How does an antibody grip a patch of β-strand where exposed backbone, greasy side chains and charges of both signs lie side by side? That is the problem posed by this site on a dinitrogenase iron-molybdenum cofactor biosynthesis domain-containing protein from Eubacteriales.

Target: MRIAVPSHNGDIYKSCANSRQFMIFEVEDERVVSIEKRYSFIKKPEAVADLLYEYNVSVLICNDIGSRTRKAIRDHHIELIPGVIGEVNDAVIRYLSGERIGVPEYMYTCFNDEN

Starting antibody Fv: VH: EVQLQESGPGLVKPGGSLSLSCAASGFSLSNFIMSWVRQTPERGLEWVAYIIAKSGKTYAPSTVKGRFTVSRDNAKNTLYLQMNSLTSEDTAVYYCAASKNMFVNYYDYWGQGTLVTVSS VL: DIQMTQSPASLSASVGDRVTITCRASENVNLLYAWYQQKPGKSPKLLVYNLDSLAEGVPSRFSGSGSGTDFSLTISSLQPEDFATYYCQHSEGDTITFGSGTKLEIK

The two are predicted to dock like this:
């Protein structure tokens, strides 16, 4: 499976739709077999979901996510873990360990897509 | 405190077999990626085998696959390497190593190494 | 399989120097790079993981970097205790590959 995290200098970027970079973790047999950086120049929130789908991403870990971006992610059947802050590597490891991370209320919160 | 201690040195004739062990303390080895890495002056460091934390699935390079088997005993907190059909190319110092991160093959902890000599 | 070329094989430098050790992959690879230090008679010690993350307790004079096929370890101000052999490691899929080593001698 592949896990994507909007990132800046190794930290989770605040706004998913405005992130210029995603770190993509490829996981096989409960280990990380690849880490890549992919750059994004996307202007529309829903295009983030299309980009992640093309990369075979099944999980998105992020902080703030607007309602349009959130809908597009769910429409692609990508698991969404919103409201996560801190280092990208730490967040991925905690997720893989089975820890509940993020803020579930972000699945329903009305953020504008500029965040 | 994490500690890894390999079994003592071994001398084996070509075609022979040897089993190495590595006793772990300060952690449960079932929560870590456990690995054997060998070293010679000529070839440097070479991975030999590893076992992943939860499933216990094992991996080895083609140079030793089918001859070397890594296993673990979680009750004894011990890692093993069974080496068969040994040749002089297998002469090396063998390290037990562990990854602090159960998902990534970076070895934070190393034993002191044990010499295996394969000669006539 | 990906071939790893580590250079230089040996290096002499003075205390206070900036030194750079390089590993080159035969093709573009992911960011799963690590660097190890090994002093004579001792086991390897992890310095850098995930390309540019310092392991716990490693002095800030050490740094990792790279892109494409070229990956480097830099020591910004060489200290007498940095006399050692340095190895890179790369992981891809099931496979772990080590560089051939760089022996660093301090004059």
């Amino acid at each position: 499976m592949r896990i994507a995290v909007p990132s800046h200098n190794g930290d989770i970027y605040k706004s998913c739709a405005n992130s210029r970079q995603f770190m993509i973790f490829e996981v096989e047999d409960e280990r990380v077999v690849s880490i890549e950086k992919r750059y994004s120049f996307i202007k529309k929130p829903e295009a983030v979901a299309d980009l992640l789908y093309e990369y075979n991403v099944s999980v998105l870990i992020c902080n703030d996510i607007g309602s349009r971006t959130r809908k597009a992610i769910r429409d692609h059947h990508i698991e969404l873990i919103p409201g996560v802050i801190g280092e990208v590597n730490d967040a991925v490891i905690r997720y893989l360990s089975g820890e509940r991370i993020g803020v579930p209320e972000y699945m329903y919160t009305c953020f504008n897509d500029e965040n | 405190e994490v500690q890894l201690q390999e079994s003592g040195p071994g001398l084996v004739k070509p075609g022979g077999s040897l089993s190495l062990s590595c006793a772990a303390s300060g952690f449960s080895l079932s929560n870590f990626i456990m690995s054997w890495v060998r070293q010679t002056p000529e070839r440097g460091l070479e991975w030999v085998a590893y076992i992943i934390a939860k499933s216990g699935k094992t991996y080895a390079p083609s140079t030793v696959k089918g001859r070397f088997t890594v296993s673990r005993d979680n009750a004894k907190n011990t890692l093993y390497l069974q080496m068969n059909s040994l040749t002089s190319e297998d002469t090396a110092v063998y390290y037990c190593a562990a990854s602090k991160n159960m998902f990534v093959n970076y070895y934070d902890y190393w034993g002191q190494g044990t010499l295996v000599t394969v000669s006539s | 399989d990906i071939q790893m070329t580590q250079s230089p094989a040996s290096l002499s430098a003075s205390v206070g120097d900036r030194v750079t050790i390089t590993c080159r992959a035969s093709e573009n690879v992911n960011l799963l790079y690590a660097w190890y230090q090994q002093k004579p008679g001792k086991s390897p010690k992890l310095l850098v993981y995930n390309l540019d993350s310092l392991a716990e307790g490693v002095p800030s004079r050490f740094s990792g970097s790279g892109s494409g096929t070229d990956f480097s370890l830099t020591i910004s101000s060489l200290q007498p205790e940095d006399f050692a052999t340095y190895y890179c490691q790369h992981s891809e899929g099931d496979t772990i590959t080590f560089g051939s080593g760089t022996k660093l001698e301090i004059k």

Every complex here is a computed model, and every binding outcome a prediction drawn from it, with nothing measured. Numbering runs sequentially along each chain, and the starting design is our first lead.

Problem: Light-chain Leu32 lies against target Val32 through Ile35, and light-chain Ser53 grazes target Asn89. Does L32T + S53T leave predicted binding unchanged?

Solution: No, it goes down. The candidate has no reliable modelled position, so its contacts are unknown. Threonine may be too short and polar to cover the strand as leucine does.

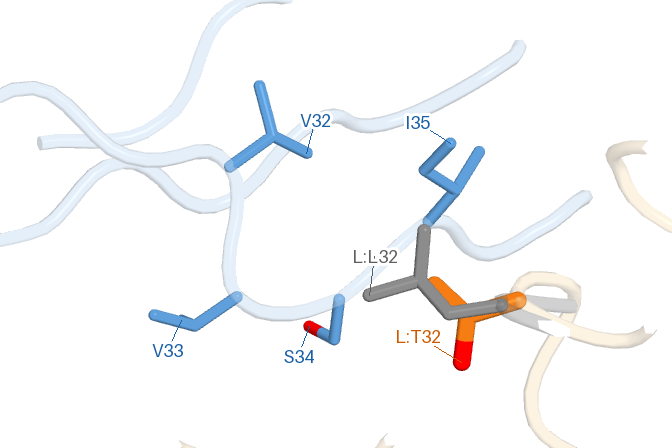
Light-chain L32T beside target Val32 through Ile35, with the old side chain gray, the new one orange and the target's residues blue. Here and below, any dashes link polar atoms that lie close in one sampled model; only those that persist from model to model count as bonds in the text.

Problem: Light-chain Leu31 pairs backbones with target Ile35 and rests on Ile35 and Lys37, while light-chain Ser91 skims target Val33. Can you tell how predicted binding shifts, if at all, with L31Y + S91K?

Solution: It shifts downward, and no convincing complex emerges. Either larger side chain could crowd the strand.

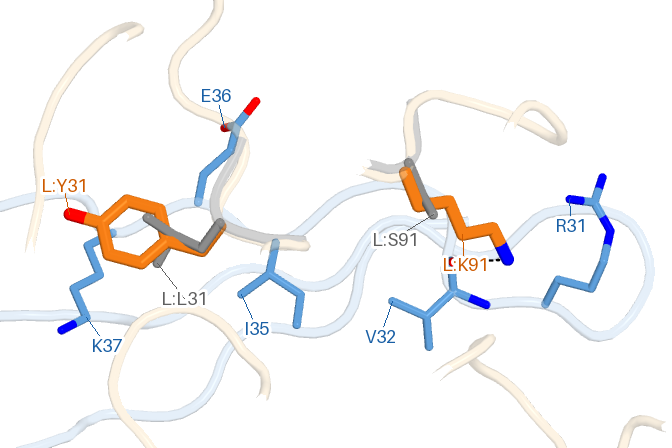
Light-chain L31Y + S91K near target Arg31, Val32, Ile35 and Lys37.

Problem: Light-chain Asn30 touches target Ser34, and light-chain Asp94 forms a salt bridge with target Arg31. In which direction does N30D + D94A push modelled binding?

Solution: Downward, with the placement uncertain. Alanine cannot keep the bridge, and the new aspartate may be repelled by target Glu36, but we cannot separate the two effects.

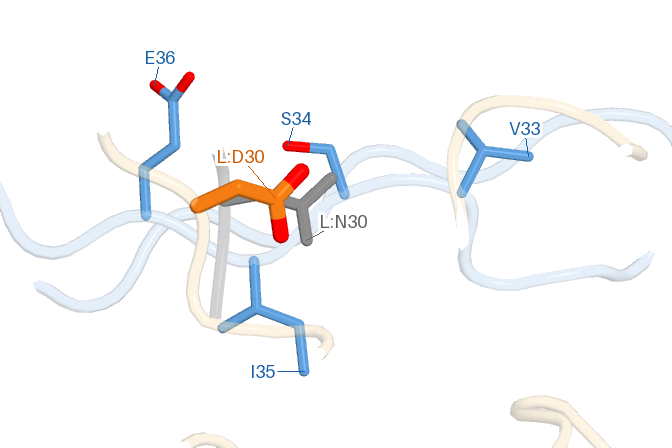
Light-chain N30D beside target Val33 through Glu36.

Problem: Light-chain S91Y + D94S alters both the faint touch on target Val33 and the bridge to Arg31. Is it expected to increase affinity?

Solution: No; little change is expected, and the current lead stays. The tyrosine finds no lasting partner and the serine only brushes Arg31, while heavy-chain Ile33, Ile52 and Lys54 gain contacts at target Glu30 or Arg31. That bridge appears dispensable here.

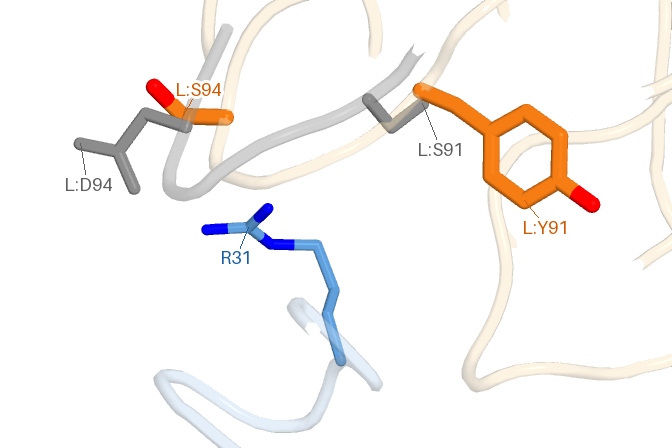
Light-chain S91Y + D94S with target Arg31.

Problem: Heavy-chain Lys57 forms a salt bridge with target Asp29, and heavy-chain Asn101 leans on target Ile93 in a helix. Relative to the current lead, is K57D + N101S predicted to bind more tightly or more loosely?

Solution: More loosely, with no dependable arrangement. Aspartate would face a like charge, and serine may reach Ile93 less well.

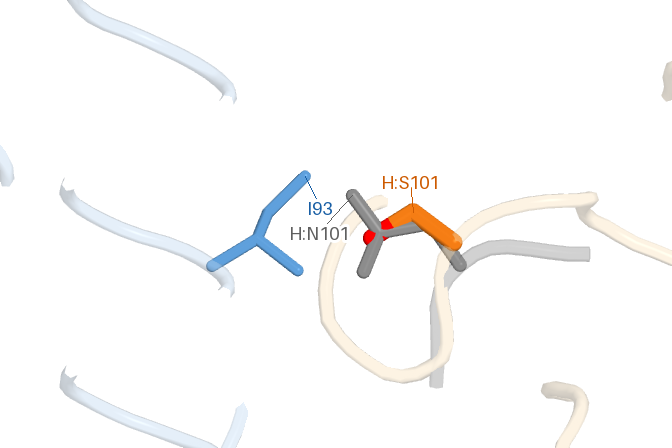
Heavy-chain N101S beside target Ile93.

Problem: Light-chain Gly93 hydrogen-bonds through its backbone to target Arg31 and Val33. Does heavy-chain K57T + light-chain G93F, which also replaces the lysine bridging target Asp29, leave computed binding unchanged?

Solution: No, it goes down, and the contacts cannot be read. Plausibly, losing a positive charge and adding a greasy ring both suit this acidic area poorly.

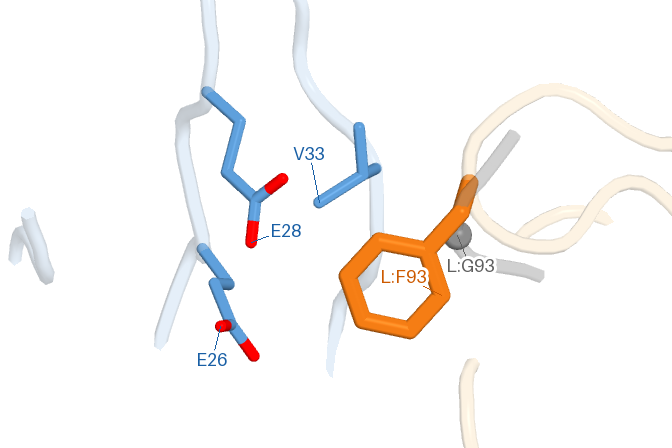
Light-chain G93F near target Glu26, Glu28 and Val33.

Problem: Heavy-chain Leu29 has no consistent target contact, and light-chain Glu92 just reaches target Val33. How does predicted binding shift, if at all, with L29F + E92G?

Solution: It shifts sharply upward, and this candidate becomes the current lead. Neither new residue adds a contact, but heavy-chain Tyr50 now hydrogen-bonds to and rests against target Arg31, and heavy-chain Ile52 meets target Glu30. Glycine may relax its loop or relieve charge repulsion, and phenylalanine may reshape internal packing; neither can claim the gain alone.

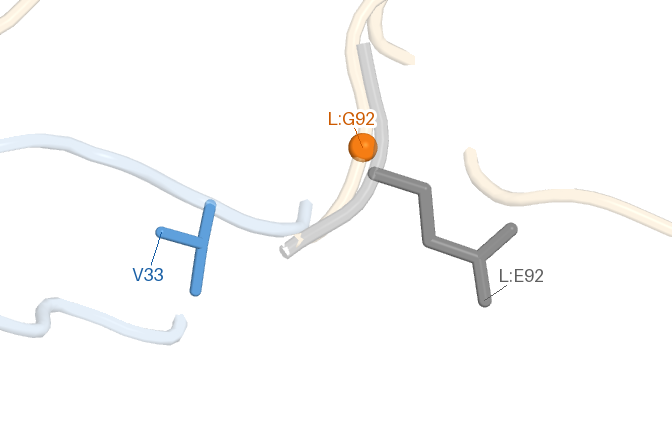
Light-chain E92G beside target Val33.

Problem: Heavy-chain Phe103 nestles among target Glu30, Ile93, Leu96 and Ser97 and pairs backbones with Val32. Light-chain Gly92 grazes target Val33. In which direction does F103L + G92Q push predicted binding?

Solution: Steeply downward, without a trustworthy complex. Leucine may underfill the space between strand and helix, and glutamine may undo whatever freedom glycine gives.

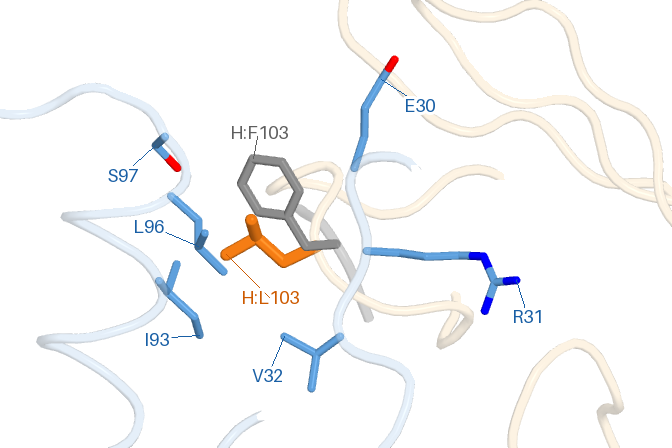
Heavy-chain F103L among target Glu30, Val32, Ile93, Leu96 and Ser97.

Problem: Heavy-chain Ser55 skims target Glu30, and light-chain Gly93 bonds to the backbone of target Val33. Is S55Y + G93S expected to increase affinity?

Solution: No; a decrease is expected. The tyrosine holds nothing steadily, and the serine loses the backbone bond, merely brushing target Glu28, Arg31 and Val33. Heavy-chain contacts with target Glu30 also fall away, apparently with too little gained in exchange.

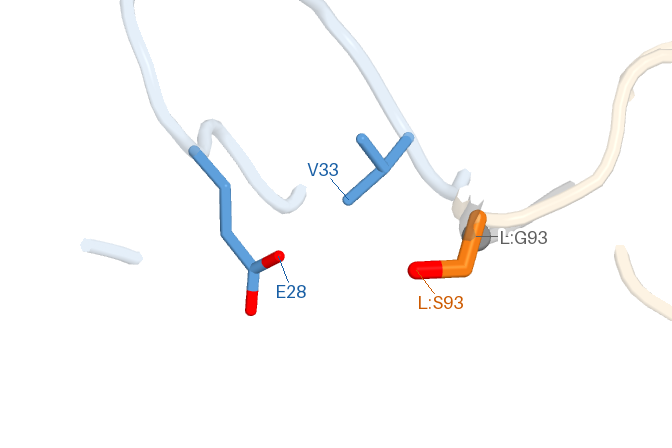
Light-chain G93S near target Glu28 and Val33.

Problem: Heavy-chain Asn105 lightly touches target Arg31, and light-chain Asn30 sits against target Ser34. Is N105Q + N30S modelled as a tighter or a looser binder than the current lead?

Solution: Tighter, so both mutations carry forward. The glutamine grazes target Arg31 and Val32, the serine contacts both Ser34 and Ile35, and heavy-chain Met102 gains target Ser97. A smaller side chain may let the light-chain loop settle closer, though the glutamine could contribute too.

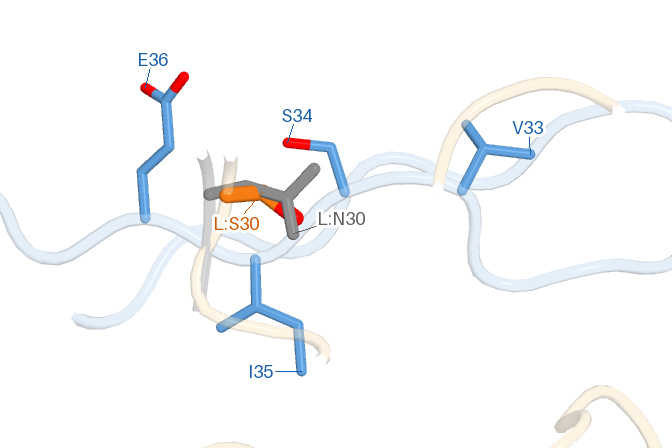
Light-chain N30S beside target Val33 through Glu36.

Problem: Heavy-chain Asn101 now only brushes target Ile93, while heavy-chain Phe103 still spans strand and helix. Does N101L + F103G leave predicted binding unchanged?

Solution: No, it falls a long way. Leucine does press on Ile93, and glycine keeps the backbone bond to target Val32, but all the ring's packing disappears. Both candidates lacking this phenylalanine fare very poorly, which suggests that it is an anchor.

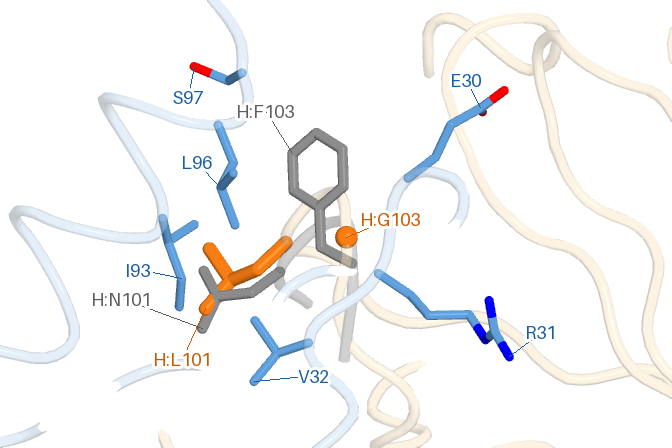
Heavy-chain N101L + F103G among target Glu30, Val32, Ile93 and Leu96.

Problem: Light-chain Asp52 forms a salt bridge with target Lys37, and light-chain Gly93 retains its backbone bond to target Val33. Can you say how computed binding shifts, if at all, with D52Y + G93R?

Solution: It shifts upward, making this the current lead. The tyrosine trades the bridge for packing against target Gly10 and Met23. The arginine gives up the Val33 bond but lies against that residue, makes a backbone hydrogen bond to target Arg31, and forms salt bridges with Glu26 and Glu28. Matching those acids may supply what phenylalanine and serine cannot.

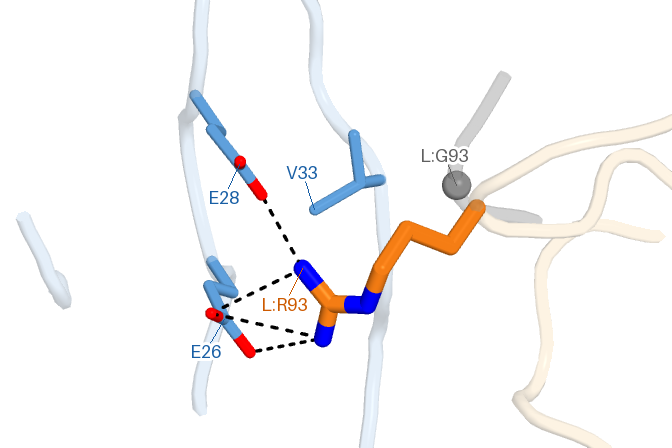
Light-chain G93R near target Glu26, Glu28 and Val33.

Problem: Heavy-chain Ile33 skims target Glu30 and Arg31, and heavy-chain Asn101 again rests on target Ile93. In which direction does I33Y + N101S push modelled binding?

Solution: Downward. The tyrosine bonds to the Glu30 backbone and leans on Arg31, but the serine scarcely reaches Ile93. Heavy-chain Tyr50 loses its packing on Arg31, and heavy-chain Tyr59 its bond to target Asp29, so the new ring may be displacing useful neighbours.

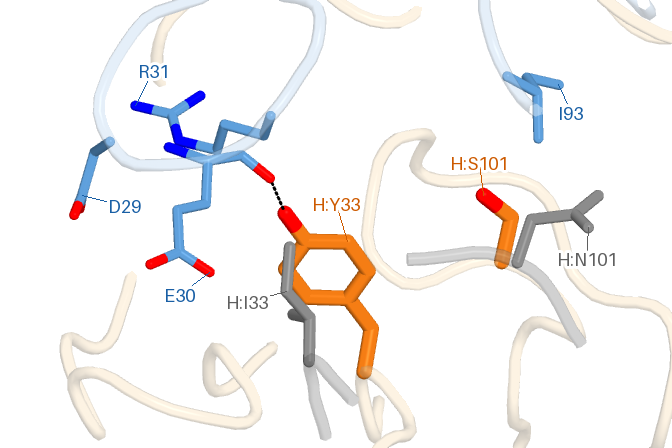
Heavy-chain I33Y + N101S with target Asp29, Glu30, Arg31 and Ile93.

Problem: Heavy-chain Ile52 contacts target Glu30 and Arg31, and light-chain Tyr52 covers target Gly10 and Met23. Is heavy-chain I52V + light-chain Y52D expected to increase affinity?

Solution: No; about the same affinity is expected, and we keep the current lead. Valine preserves both contacts, aspartate just grazes target Lys37, and heavy-chain hydrogen bonds to Glu30 appear as light-chain ones to target Glu87 and Asn89 vanish. This hints that light-chain Arg93 matters more than the tyrosine, although valine could be compensating.

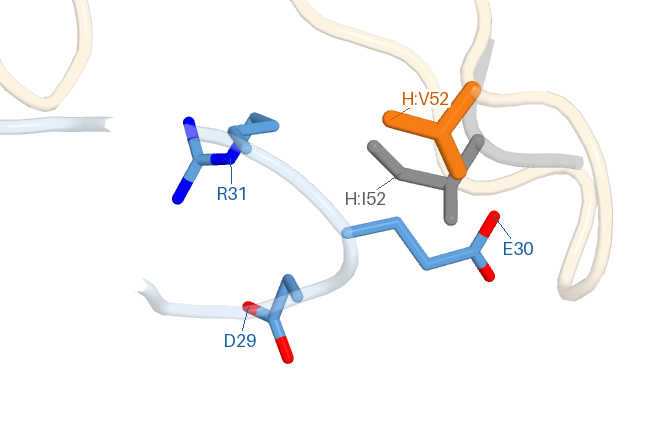
Heavy-chain I52V beside target Asp29, Glu30 and Arg31.

Problem: Light-chain Leu31 holds target Ile35 and Lys37, and light-chain Leu32 lines target Val32 through Ile35. Relative to the current lead, is L31R + L32F predicted to be tighter or looser?

Solution: Far looser, and the candidate finds no credible seat. Arginine may be repelled by Lys37, and phenylalanine may be too bulky where leucine fits.

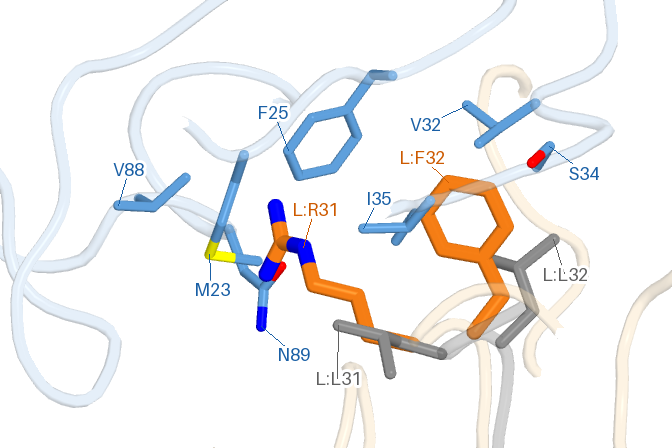
Light-chain L31R + L32F laid onto the earlier design's pose, near target Met23, Phe25, Val32 and Ile35.

Problem: Heavy-chain Asn101 rests on target Ile93, and light-chain Tyr52 on target Gly10 and Met23. Does N101L + Y52H leave computed binding unchanged?

Solution: No, it goes down. Leucine keeps the Ile93 contact, histidine only brushes target Asn9 and Gly10, and heavy-chain Phe103 exchanges target Val27 and Arg31 for Ser97. Since aspartate can stand in for the tyrosine, a disturbed heavy-chain loop may be responsible, but the contacts do not settle it.

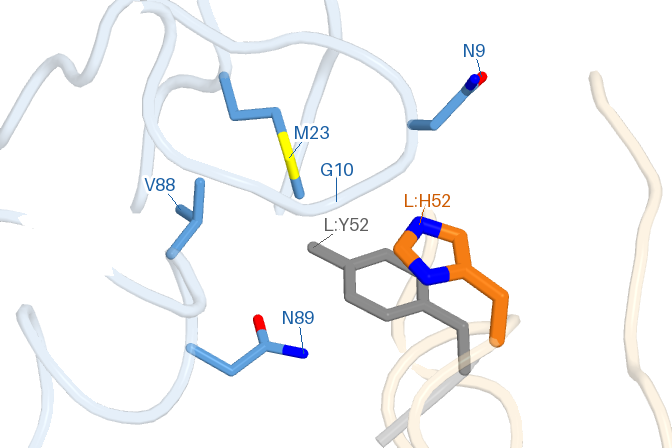
Light-chain Y52H near target Asn9, Gly10 and Met23.

Problem: Light-chain Ser30 touches target Ser34 and Ile35 and hydrogen-bonds to the Ile35 backbone, while light-chain Ser91 grazes target Val33. How does predicted binding shift, if at all, with S30R + S91T?

Solution: It shifts downward. Arginine leaves those contacts for a salt bridge with target Glu36, and threonine has no steady partner. The new bridge seemingly fails to repay the loss of serine's close fit.

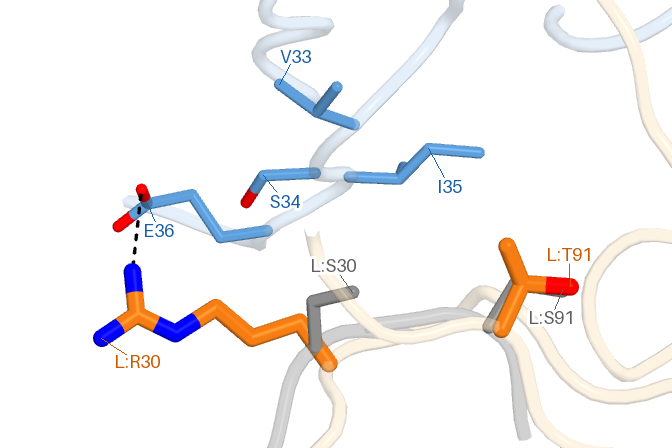
Light-chain S30R + S91T beside target Val33 through Glu36.

The best design overall carries heavy-chain L29F + N105Q and light-chain N30S + D52Y + E92G + G93R. It is predicted to bind far better than the start, with a confidently modelled interface.

Final design: VH: EVQLQESGPGLVKPGGSLSLSCAASGFSFSNFIMSWVRQTPERGLEWVAYIIAKSGKTYAPSTVKGRFTVSRDNAKNTLYLQMNSLTSEDTAVYYCAASKNMFVQYYDYWGQGTLVTVSS VL: DIQMTQSPASLSASVGDRVTITCRASENVSLLYAWYQQKPGKSPKLLVYNLYSLAEGVPSRFSGSGSGTDFSLTISSLQPEDFATYYCQHSGRDTITFGSGTKLEIK

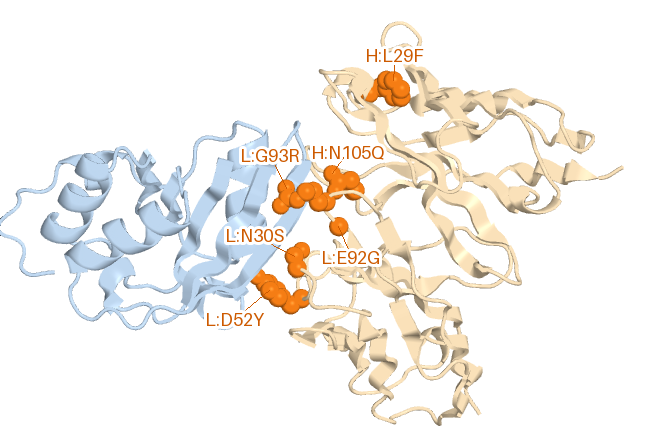
The whole final complex, with the target pale blue, the binder pale orange and the side chains that differ from the start as orange spheres.

What, then, does this target want? Since the mutations come in pairs, each preference is an inference. The predictions favor backbone pairing with the strand, from heavy-chain Phe103 to target Val32 and from light-chain Leu31 to target Ile35. They favor well-fitted side chains around those bonds: an aromatic ring at heavy-chain 103 reaching target Leu96, leucines at light-chain 31 and 32, and a small hydrogen-bonding serine at light-chain 30. Glycine at light-chain 92 and phenylalanine at heavy-chain 29 together accompany the largest gain, probably indirectly.

At the charged end of the site, the predictions favor positive partners for the acids: light-chain Arg93 for target Glu26 and Glu28, and heavy-chain Lys57 for target Asp29. Heavy-chain Tyr50, Ile52 and Tyr59 hold target Arg31, while light-chain 52 and 94 appear to allow some latitude.

They disfavor shrinking heavy-chain Phe103, replacing heavy-chain Lys57 or Asn101, and swapping the light-chain leucines for polar or bulky residues. They also warn against adding a new contact, even a salt bridge, at the price of a close fit already in place.